# A nanobody against a TlpA family disulfide reductase, one variant at a time

The target is a TlpA family protein disulfide reductase from Pseudomonadota; the sequence used here may be only one domain of it. The binder is a nanobody of 118 residues. Both chains are numbered sequentially from their first residue, so the nanobody numbers do not follow an antibody scheme.

Target sequence: MNLNSRKCLLILLLTLAVPNASALSKLAIGDIPPNYLGEDSEGLDVNLTDHKGKIVIISFWASWCAPCLKELPMLEDIQARLGKEKINVIAVNFKESRKQYRHIKRKLSALALTLTHDKRGLLGSKFGVEGIPHLFIVGRKGTLIYQSVGYGDSSRKKIVTILNQELSS

Starting design: QVQLQESGGGLVQAGGSLRLSCAASGTTLSKQPNGWYRQAPGKEREFVATIFRDGSTNYADSVKGRFTISRDNAKNTVYLQMNSLKPEDTAVYYCAVGPVLFDEDGYWGQGTQVTVSS

Modelled complex:
Amino acid sequence: MNLNSRKCLLILLLTLAVPNASALSKLAIGDIPPNYLGEDSEGLDVNLTDHKGKIVIISFWASWCAPCLKELPMLEDIQARLGKEKINVIAVNFKESRKQYRHIKRKLSALALTLTHDKRGLLGSKFGVEGIPHLFIVGRKGTLIYQSVGYGDSSRKKIVTILNQELSS
Amino acid sequence: QVQLQESGGGLVQAGGSLRLSCAASGTTLSKQPNGWYRQAPGKEREFVATIFRDGSTNYADSVKGRFTISRDNAKNTVYLQMNSLKPEDTAVYYCAVGPVLFDEDGYWGQGTQVTVSS
Repeated sequence: MNLNSRKCLLILLLTLAVPNASALSKLAIGDIPPNYLGEDSEGLDVNLTDHKGKIVIISFWASWCAPCLKELPMLEDIQARLGKEKINVIAVNFKESRKQYRHIKRKLSALALTLTHDKRGLLGSKFGVEGIPHLFIVGRKGTLIYQSVGYGDSSRKKIVTILNQELSS
Repeated sequence: QVQLQESGGGLVQAGGSLRLSCAASGTTLSKQPNGWYRQAPGKEREFVATIFRDGSTNYADSVKGRFTISRDNAKNTVYLQMNSLKPEDTAVYYCAVGPVLFDEDGYWGQGTQVTVSS
């Protein structure tokens, strides 16, 4: 009885150390993200290494995702205020057909964002994307400094706080 | 207490120039970003220019090549030199200090009116 109680206690302590499933992502803060982000509208490769010394925001989105479509103009405003010498926003269209992507890309042509296409979701898989919008912020040193899933009332403030902290360091 | 005092606004003909000044007290401008924003009647406040802590600058596309932001650290003052002014530049111009992305609780001046006549 007493040895079994001690073993049960040790098992409970070990199970309490298991990470929460809701906190699991393929990328953790401090990781170096996948380099290749797809092709831009001119067919040129978009790579993280092209943006050394800058902040990079990577947002996975789709045309049917209403919160995504609210996020993109907010990210463009941030990019415009900081300038492309400080920050680049890469908006990765997630798992839409070529036809759907071409259509929404034309509607978004006024936004000064780099758009790429992850038709099969292979880029999203490497980043651990399951739900959208899924946003990643890569710091000036090339490592992940923030990520979030979803977009709501507090999202701009959280993103702005992270960016201001990164630019102050 | 942070206080920002803008000056240098006024009426000018198209093609003319104005220099806006923003004198700061209660904060040190050189230790943080400083910016200029503007608001035309019936429009939302829009970004004009930023000077960062490291002295680098960024401009809205609509003013690039015509406007220059600068800072005098000894006078704790940030400037906006506005050249080749257009009627579309007519607005109230605001100085801002602190994180340029922190609109909701940033330090703002009272504004100075710039009016560009055709």

None of what follows has been checked at the bench: the structures and the effects of mutations alike are computed by models.

In the predicted complex, the nanobody sits on two helical stretches of the target, one around I78 to L82 and the other from R156 to S168, and on the nearby loop residue K86. This surface mixes greasy side chains (I78, L82, V160, L163) with positive ones (R81, K86, R156, K157). From CDR2, binder F52 packs against target L82 and K86, D54 forms a salt bridge with K86, S56 hydrogen-bonds to K86, and N58 hydrogen-bonds to the backbone of A80 and R81. From CDR3, binder L101 lies among I78, R81, L82, V160 and L163, while D103 pairs with R81 and R156, and E104 with K157. Framework residue F47 packs on R81.

Each variant below is built on the current lead and compared with it. The starting design is the first lead.

**Variant 1.** F52M replaces an aromatic side chain in CDR2 with a flexible, unbranched one. In the lead, F52 packs against target L82 and K86. The predicted effect is strongly negative, and the starting design remains the current lead. The model finds no reliable placement for this variant, so the contacts of M52 cannot be read. One plausible reason is the loss of the flat aromatic ring, which can cover both a greasy leucine and the long chain of a lysine.

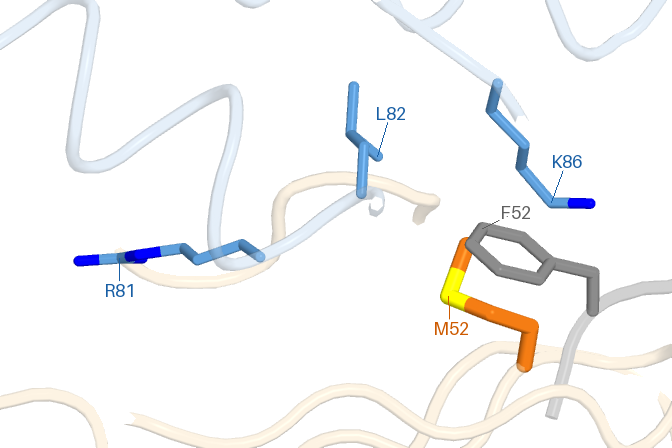
Close-up of F52M, with the old side chain in gray, the new one in orange and target residues R81, L82 and K86 in blue. The close-ups each come from a single predicted structure, whose polar contacts are dashed; a bond that most other predictions lack is treated as absent in the text.

**Variant 2.** L101E puts a negative charge in the middle of CDR3. The leucine it replaces packs on target I78, R81, L82, V160 and L163. With glutamate there, the predicted effect is again strongly negative, and the lead is unchanged. No dependable pose emerges. The likely problem is a charged group among mostly greasy neighbors, a cost that the nearby R81 does not appear to offset.

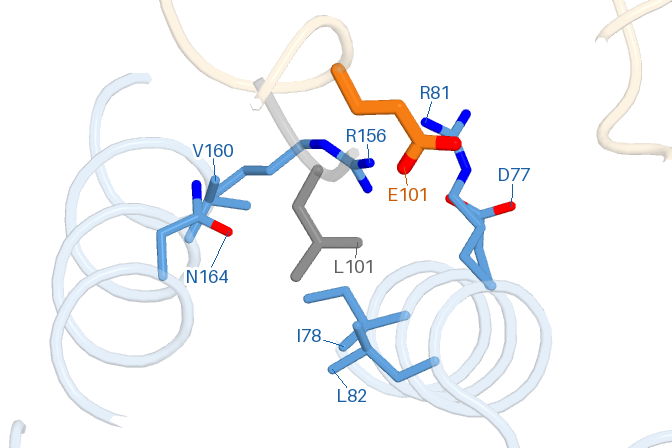
Close-up of L101E laid onto the earlier design's pose, with target residues D77, I78, R81, L82, R156, V160 and N164.

**Variant 3.** P33D changes a CDR1 residue that has no steady contact with the target, swapping a rigid, neutral proline for an acid. The predicted effect is positive, and P33D becomes part of the current lead. D33 makes no steady contact either, so the contacts do not explain the gain. A general attraction between the added negative charge and the target's positive patch is possible, but remains a guess.

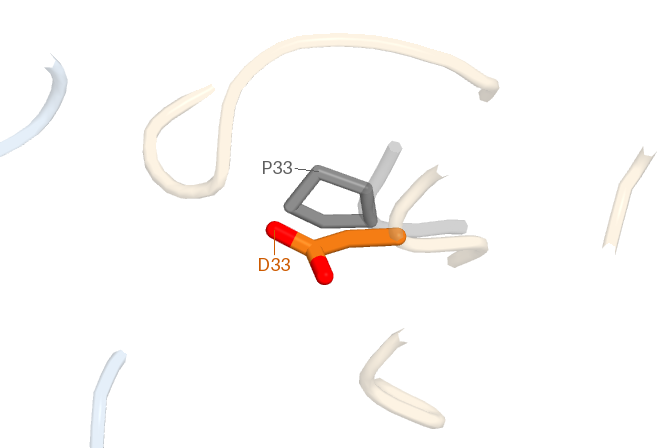
Close-up of P33D, where no target residue is close enough to be drawn.

**Variant 4.** L101E returns, this time in the lead that carries D33. Here L101 keeps its packing on I78, R81, L82, V160 and L163, and its own backbone also hydrogen-bonds to target N164. The predicted effect is strongly negative in this background too, so the lead stands. Once more the model gives no trustworthy pose, which fits the same inference: this greasy site does not suit a charge.

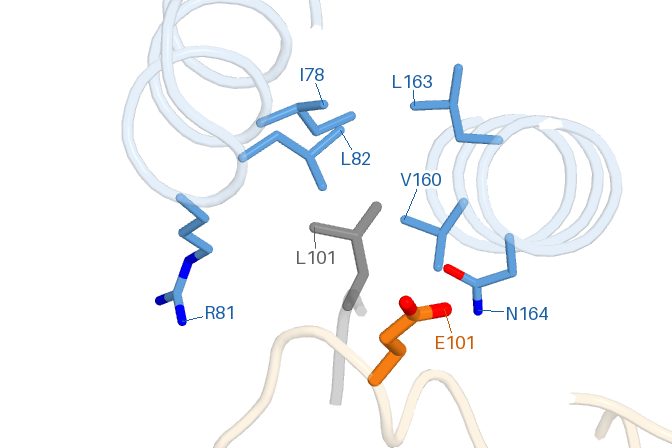
Close-up of L101E in the lead carrying D33, with target residues I78, R81, L82, V160, L163 and N164.

**Variant 5.** D54W exchanges a small acid in CDR2 for the largest aromatic residue. D54 forms a salt bridge with target K86. Tryptophan brings a strongly negative predicted effect, and the mutation is not kept. The position of W54 against the target is not resolved with any confidence. Losing the negative charge opposite a lysine is a likely cause, and the added bulk may contribute.

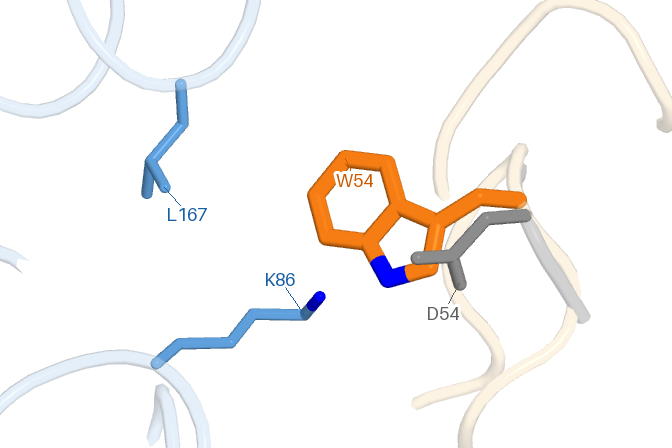
Close-up of D54W laid onto the earlier design's pose, with target residues K86 and L167.

**Variant 6.** F52Y is a conservative-looking mutation that keeps the ring and adds a hydroxyl. As before, F52 packs on L82 and K86. The predicted effect is strongly negative, and the current lead keeps its phenylalanine. Y52 still packs on K86 and gains hydrogen bonds to the backbone of R81 and L82, but its packing on the L82 side chain is gone. That loss may matter, since a polar hydroxyl suits a greasy contact poorly, yet the contacts alone do not account for so large a drop.

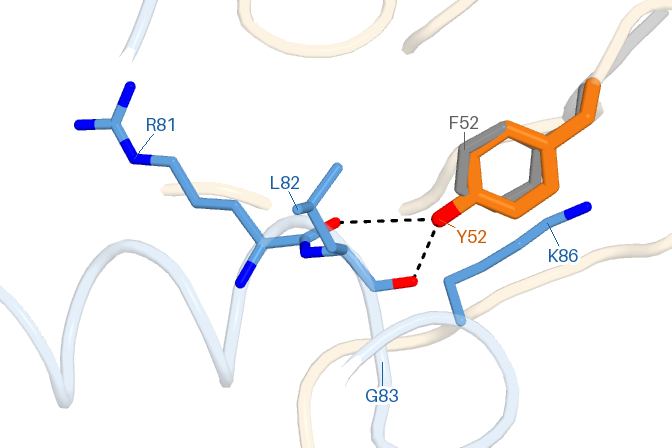
Close-up of F52Y, with target residues R81, L82, G83 and K86.

**Variant 7.** P99A trims a proline at the start of the CDR3 contact region to a smaller, less rigid residue. P99 packs on target N164. The predicted effect is neutral, so the lead is left as it is. A99 packs on N164 just as P99 does, which suggests that this modest contact needs little more than a small side chain.

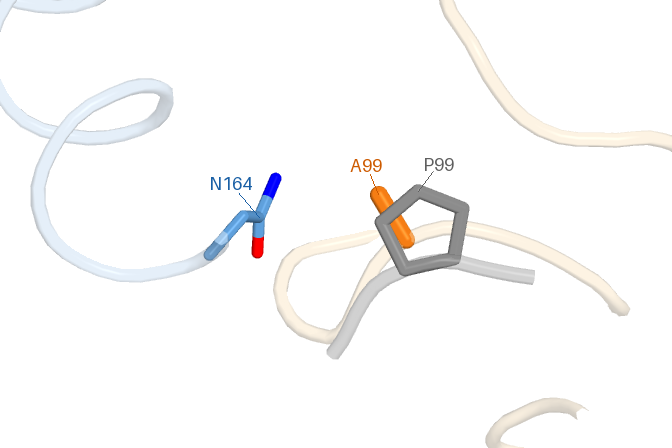
Close-up of P99A, with target residue N164.

**Variant 8.** F52D places an acid where the lead has F52 against L82 and K86. An aspartate near K86 might look attractive on charge alone. The predicted effect is strongly negative, however, and F52 stays. No firm pose is available to show what D52 does. A short, charged side chain is a poor partner for L82, which probably outweighs any attraction to the lysine.

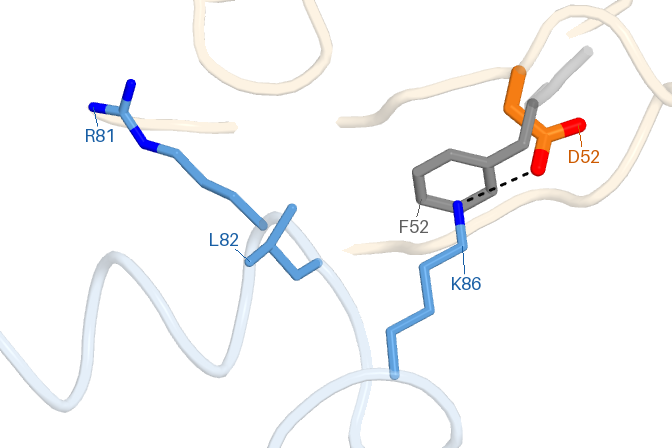
Close-up of F52D, with target residues R81, L82 and K86.

**Variant 9.** F52L/D103P makes two changes at once. F52 packs on L82 and K86; D103, in CDR3, forms salt bridges with R81 and R156. Together the mutations have a negative predicted effect, and neither is carried forward. L52 keeps only K86, and P103 has little more than a glancing contact with R81. Elsewhere F47 gains packing on A80 and T50 a hydrogen bond to the backbone of R81, but S56 loses K86, N58 loses the backbone of A80, P99 loses N164, and binder D61 now lies close to the like-charged E76. Proline cannot replace the acid's charge, but the pair does not show how much of the loss belongs to either mutation.

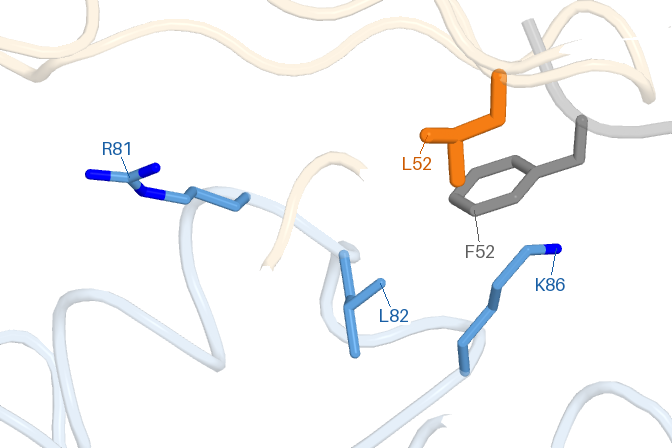
Close-up of F52L from the F52L/D103P variant, with target residues R81, L82 and K86.

**Variant 10.** N58S shortens a polar residue at the end of CDR2. N58 hydrogen-bonds to the backbone of target A80 and R81 and packs on L82. The predicted effect is strongly negative, and N58 is retained. The variant's pose is too uncertain to interpret in detail. Serine is polar too, but it is shorter and has no amide, so it may not be able to replace both the bonds and the packing.

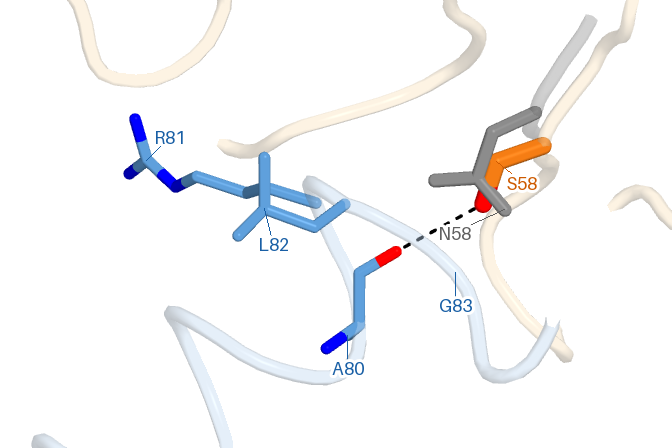
Close-up of N58S, with target residues A80, R81, L82 and G83.

**Variant 11.** N58W goes the other way in size, testing a large aromatic in place of the same asparagine and its contacts with A80, R81 and L82. This too has a strongly negative predicted effect, and the lead does not change. The model cannot place W58 with confidence. Tryptophan is probably too bulky for a site that holds asparagine closely.

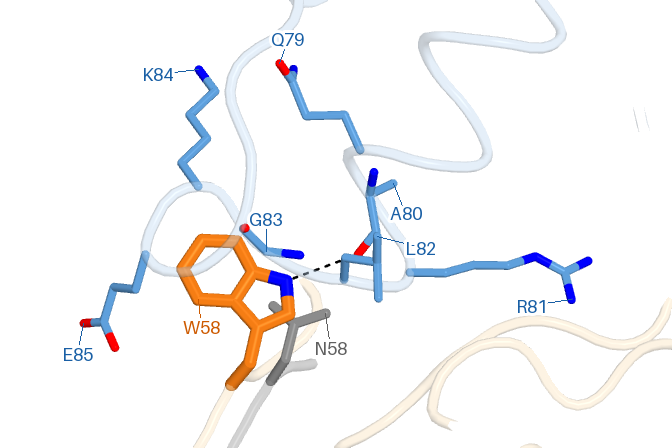
Close-up of N58W, with target residues Q79, A80, R81, L82, G83, K84 and E85.

**Variant 12.** D103Y replaces the acid that bridges R81 and R156 with an aromatic residue bearing a hydroxyl. The predicted effect is neutral, and D103 remains in the lead. Y103 hydrogen-bonds to R81 and packs on it, while F102 gains packing on V160 and N164 and P99 loses N164. The new contacts with R81 plausibly make up for the lost salt bridges.

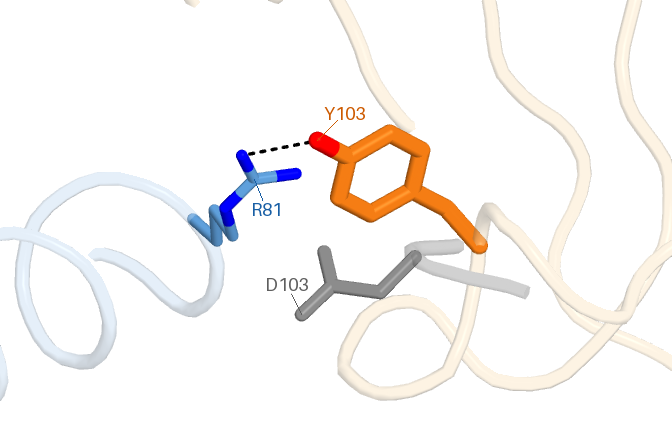
Close-up of D103Y with the old binder laid onto the new pose, showing target residue R81.

**Variant 13.** K31D/E104D combines a charge reversal in CDR1 with a shortened acid in CDR3. K31 has no steady contact with the target, and in this lead E104 only grazes K157. The predicted effect is positive, and both mutations enter the current lead. Neither D31 nor D104 makes a steady contact, so the contacts give no explanation. Replacing a positive charge with a negative one may suit a target surface rich in arginine and lysine, but the two mutations are not separated, and neither can be credited alone.

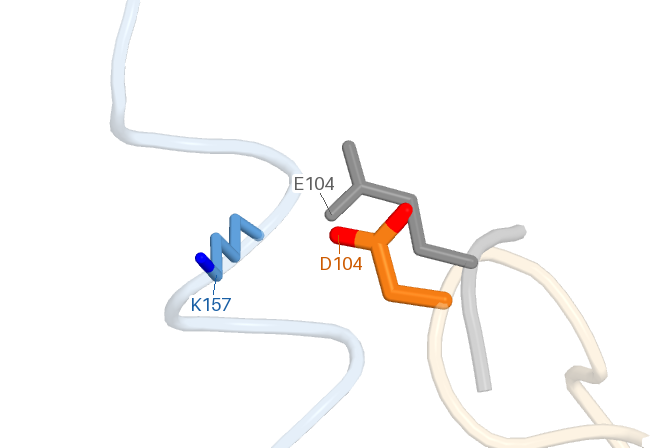
Close-up of E104D from the K31D/E104D variant, with target residue K157.

**Variant 14.** N58R tries a long, positively charged side chain at the CDR2 position that bonds to the backbone of A80 and R81 and packs on L82. The predicted effect is strongly negative, so the asparagine is kept. No reliable pose is found. Arginine is both larger than asparagine and like-charged with the nearby R81 and K86, and either feature could be at fault.

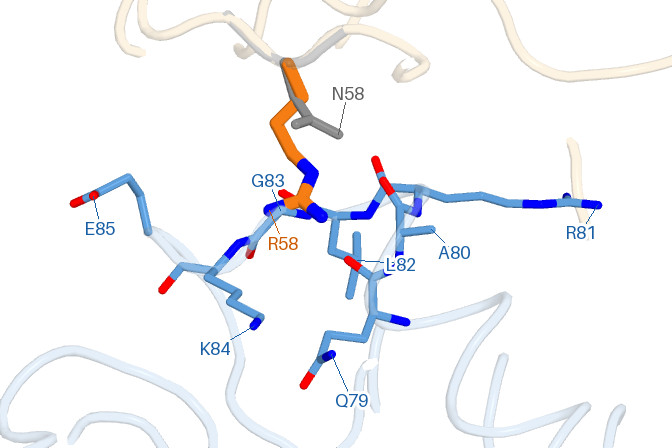
Close-up of N58R laid onto the earlier design's pose, with target residues Q79, A80, R81, L82, G83, K84 and E85.

**Variant 15.** V100G removes a whole side chain from CDR3, one that packs on target L82. The predicted effect is positive, and G100 joins the current lead. G100 itself just brushes L82 and N164, but framework Y37 now packs on R81 and D105 hydrogen-bonds to N164. Glycine is small and flexible, so it may let neighboring residues settle better, which would repay the lost valine contact.

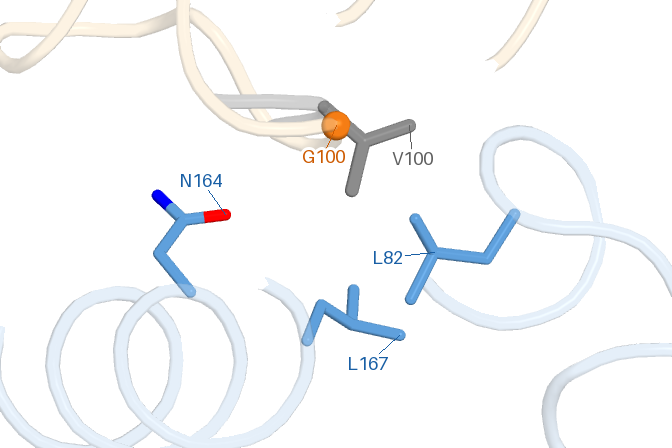
Close-up of V100G, with target residues L82, N164 and L167.

**Variant 16.** L101V/D105G alters two CDR3 positions together. L101 packs on I78, R81, L82, V160 and L163, with its backbone hydrogen-bonded to N164; D105 hydrogen-bonds to N164 as well. The predicted effect is negative, and the lead is not replaced. Neither V101 nor G105 holds a steady contact, and Y37 loses its packing on R81. Valine is shorter than leucine and glycine has no side chain to bond with, so both changes may contribute, in proportions this variant cannot reveal.

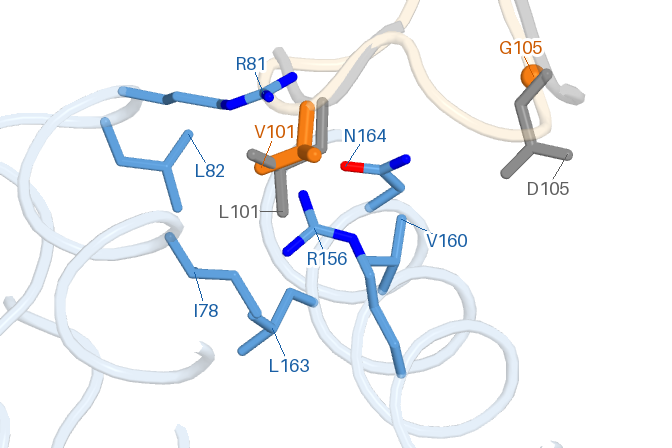
Close-up of L101V/D105G, with target residues I78, R81, L82, R156, V160, L163 and N164.

The final design is therefore the lead from variant 15, which carries K31D/P33D/V100G/E104D. Its predicted effect relative to the starting design is strongly positive, and its modelled interface is confident.

Final design: QVQLQESGGGLVQAGGSLRLSCAASGTTLSDQDNGWYRQAPGKEREFVATIFRDGSTNYADSVKGRFTISRDNAKNTVYLQMNSLKPEDTAVYYCAVGPGLFDDDGYWGQGTQVTVSS

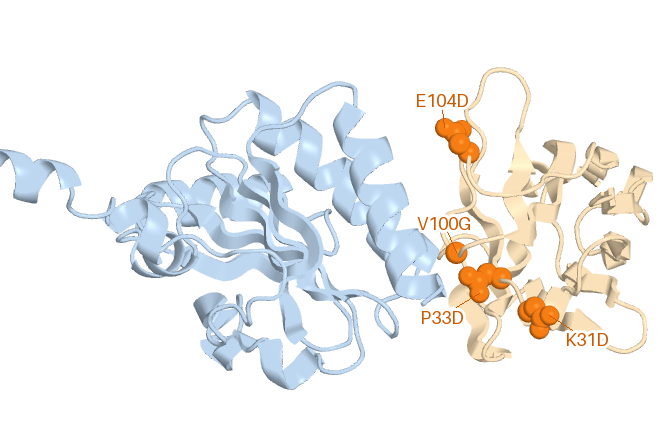
The whole final complex, with the target in pale blue, the binder in pale orange and the side chains that differ from the start as orange spheres.

**What this target wants from a binder**

The predictions favor a greasy anchor at each of two binder positions. At 52, phenylalanine against L82 and K86 is preferred: methionine, tyrosine and aspartate are all strongly negative, and leucine is negative in a pair with D103P. At 101, leucine among I78, R81, L82, V160 and L163 is preferred. Glutamate fails in two backgrounds, and valine is tested only alongside D105G.

Around these anchors, the surface calls for well-matched polar groups. Position 58 favors asparagine, whose side chain reaches the backbone of A80 and R81; a shorter, a bulkier and a positively charged replacement are all strongly negative. Position 54 favors an acid facing K86, though tryptophan is the only alternative tried. Position 103 is more tolerant: an acid facing R81 and R156, or a tyrosine that can bond to and pack on R81, is predicted to serve about equally well. D105 appears useful through N164, but its loss is never tested alone.

Other positions leave room for change. Alanine does as well as proline at 99, and glycine is favored over valine at 100. In CDR1, an acid at 33 is favored without any direct contact. Acids at 31 and 104 are favored as a pair, with their separate shares unknown. Extra negative charge near this positive surface is a reasonable idea to explore, provided it stays out of the greasy sites at 52 and 101.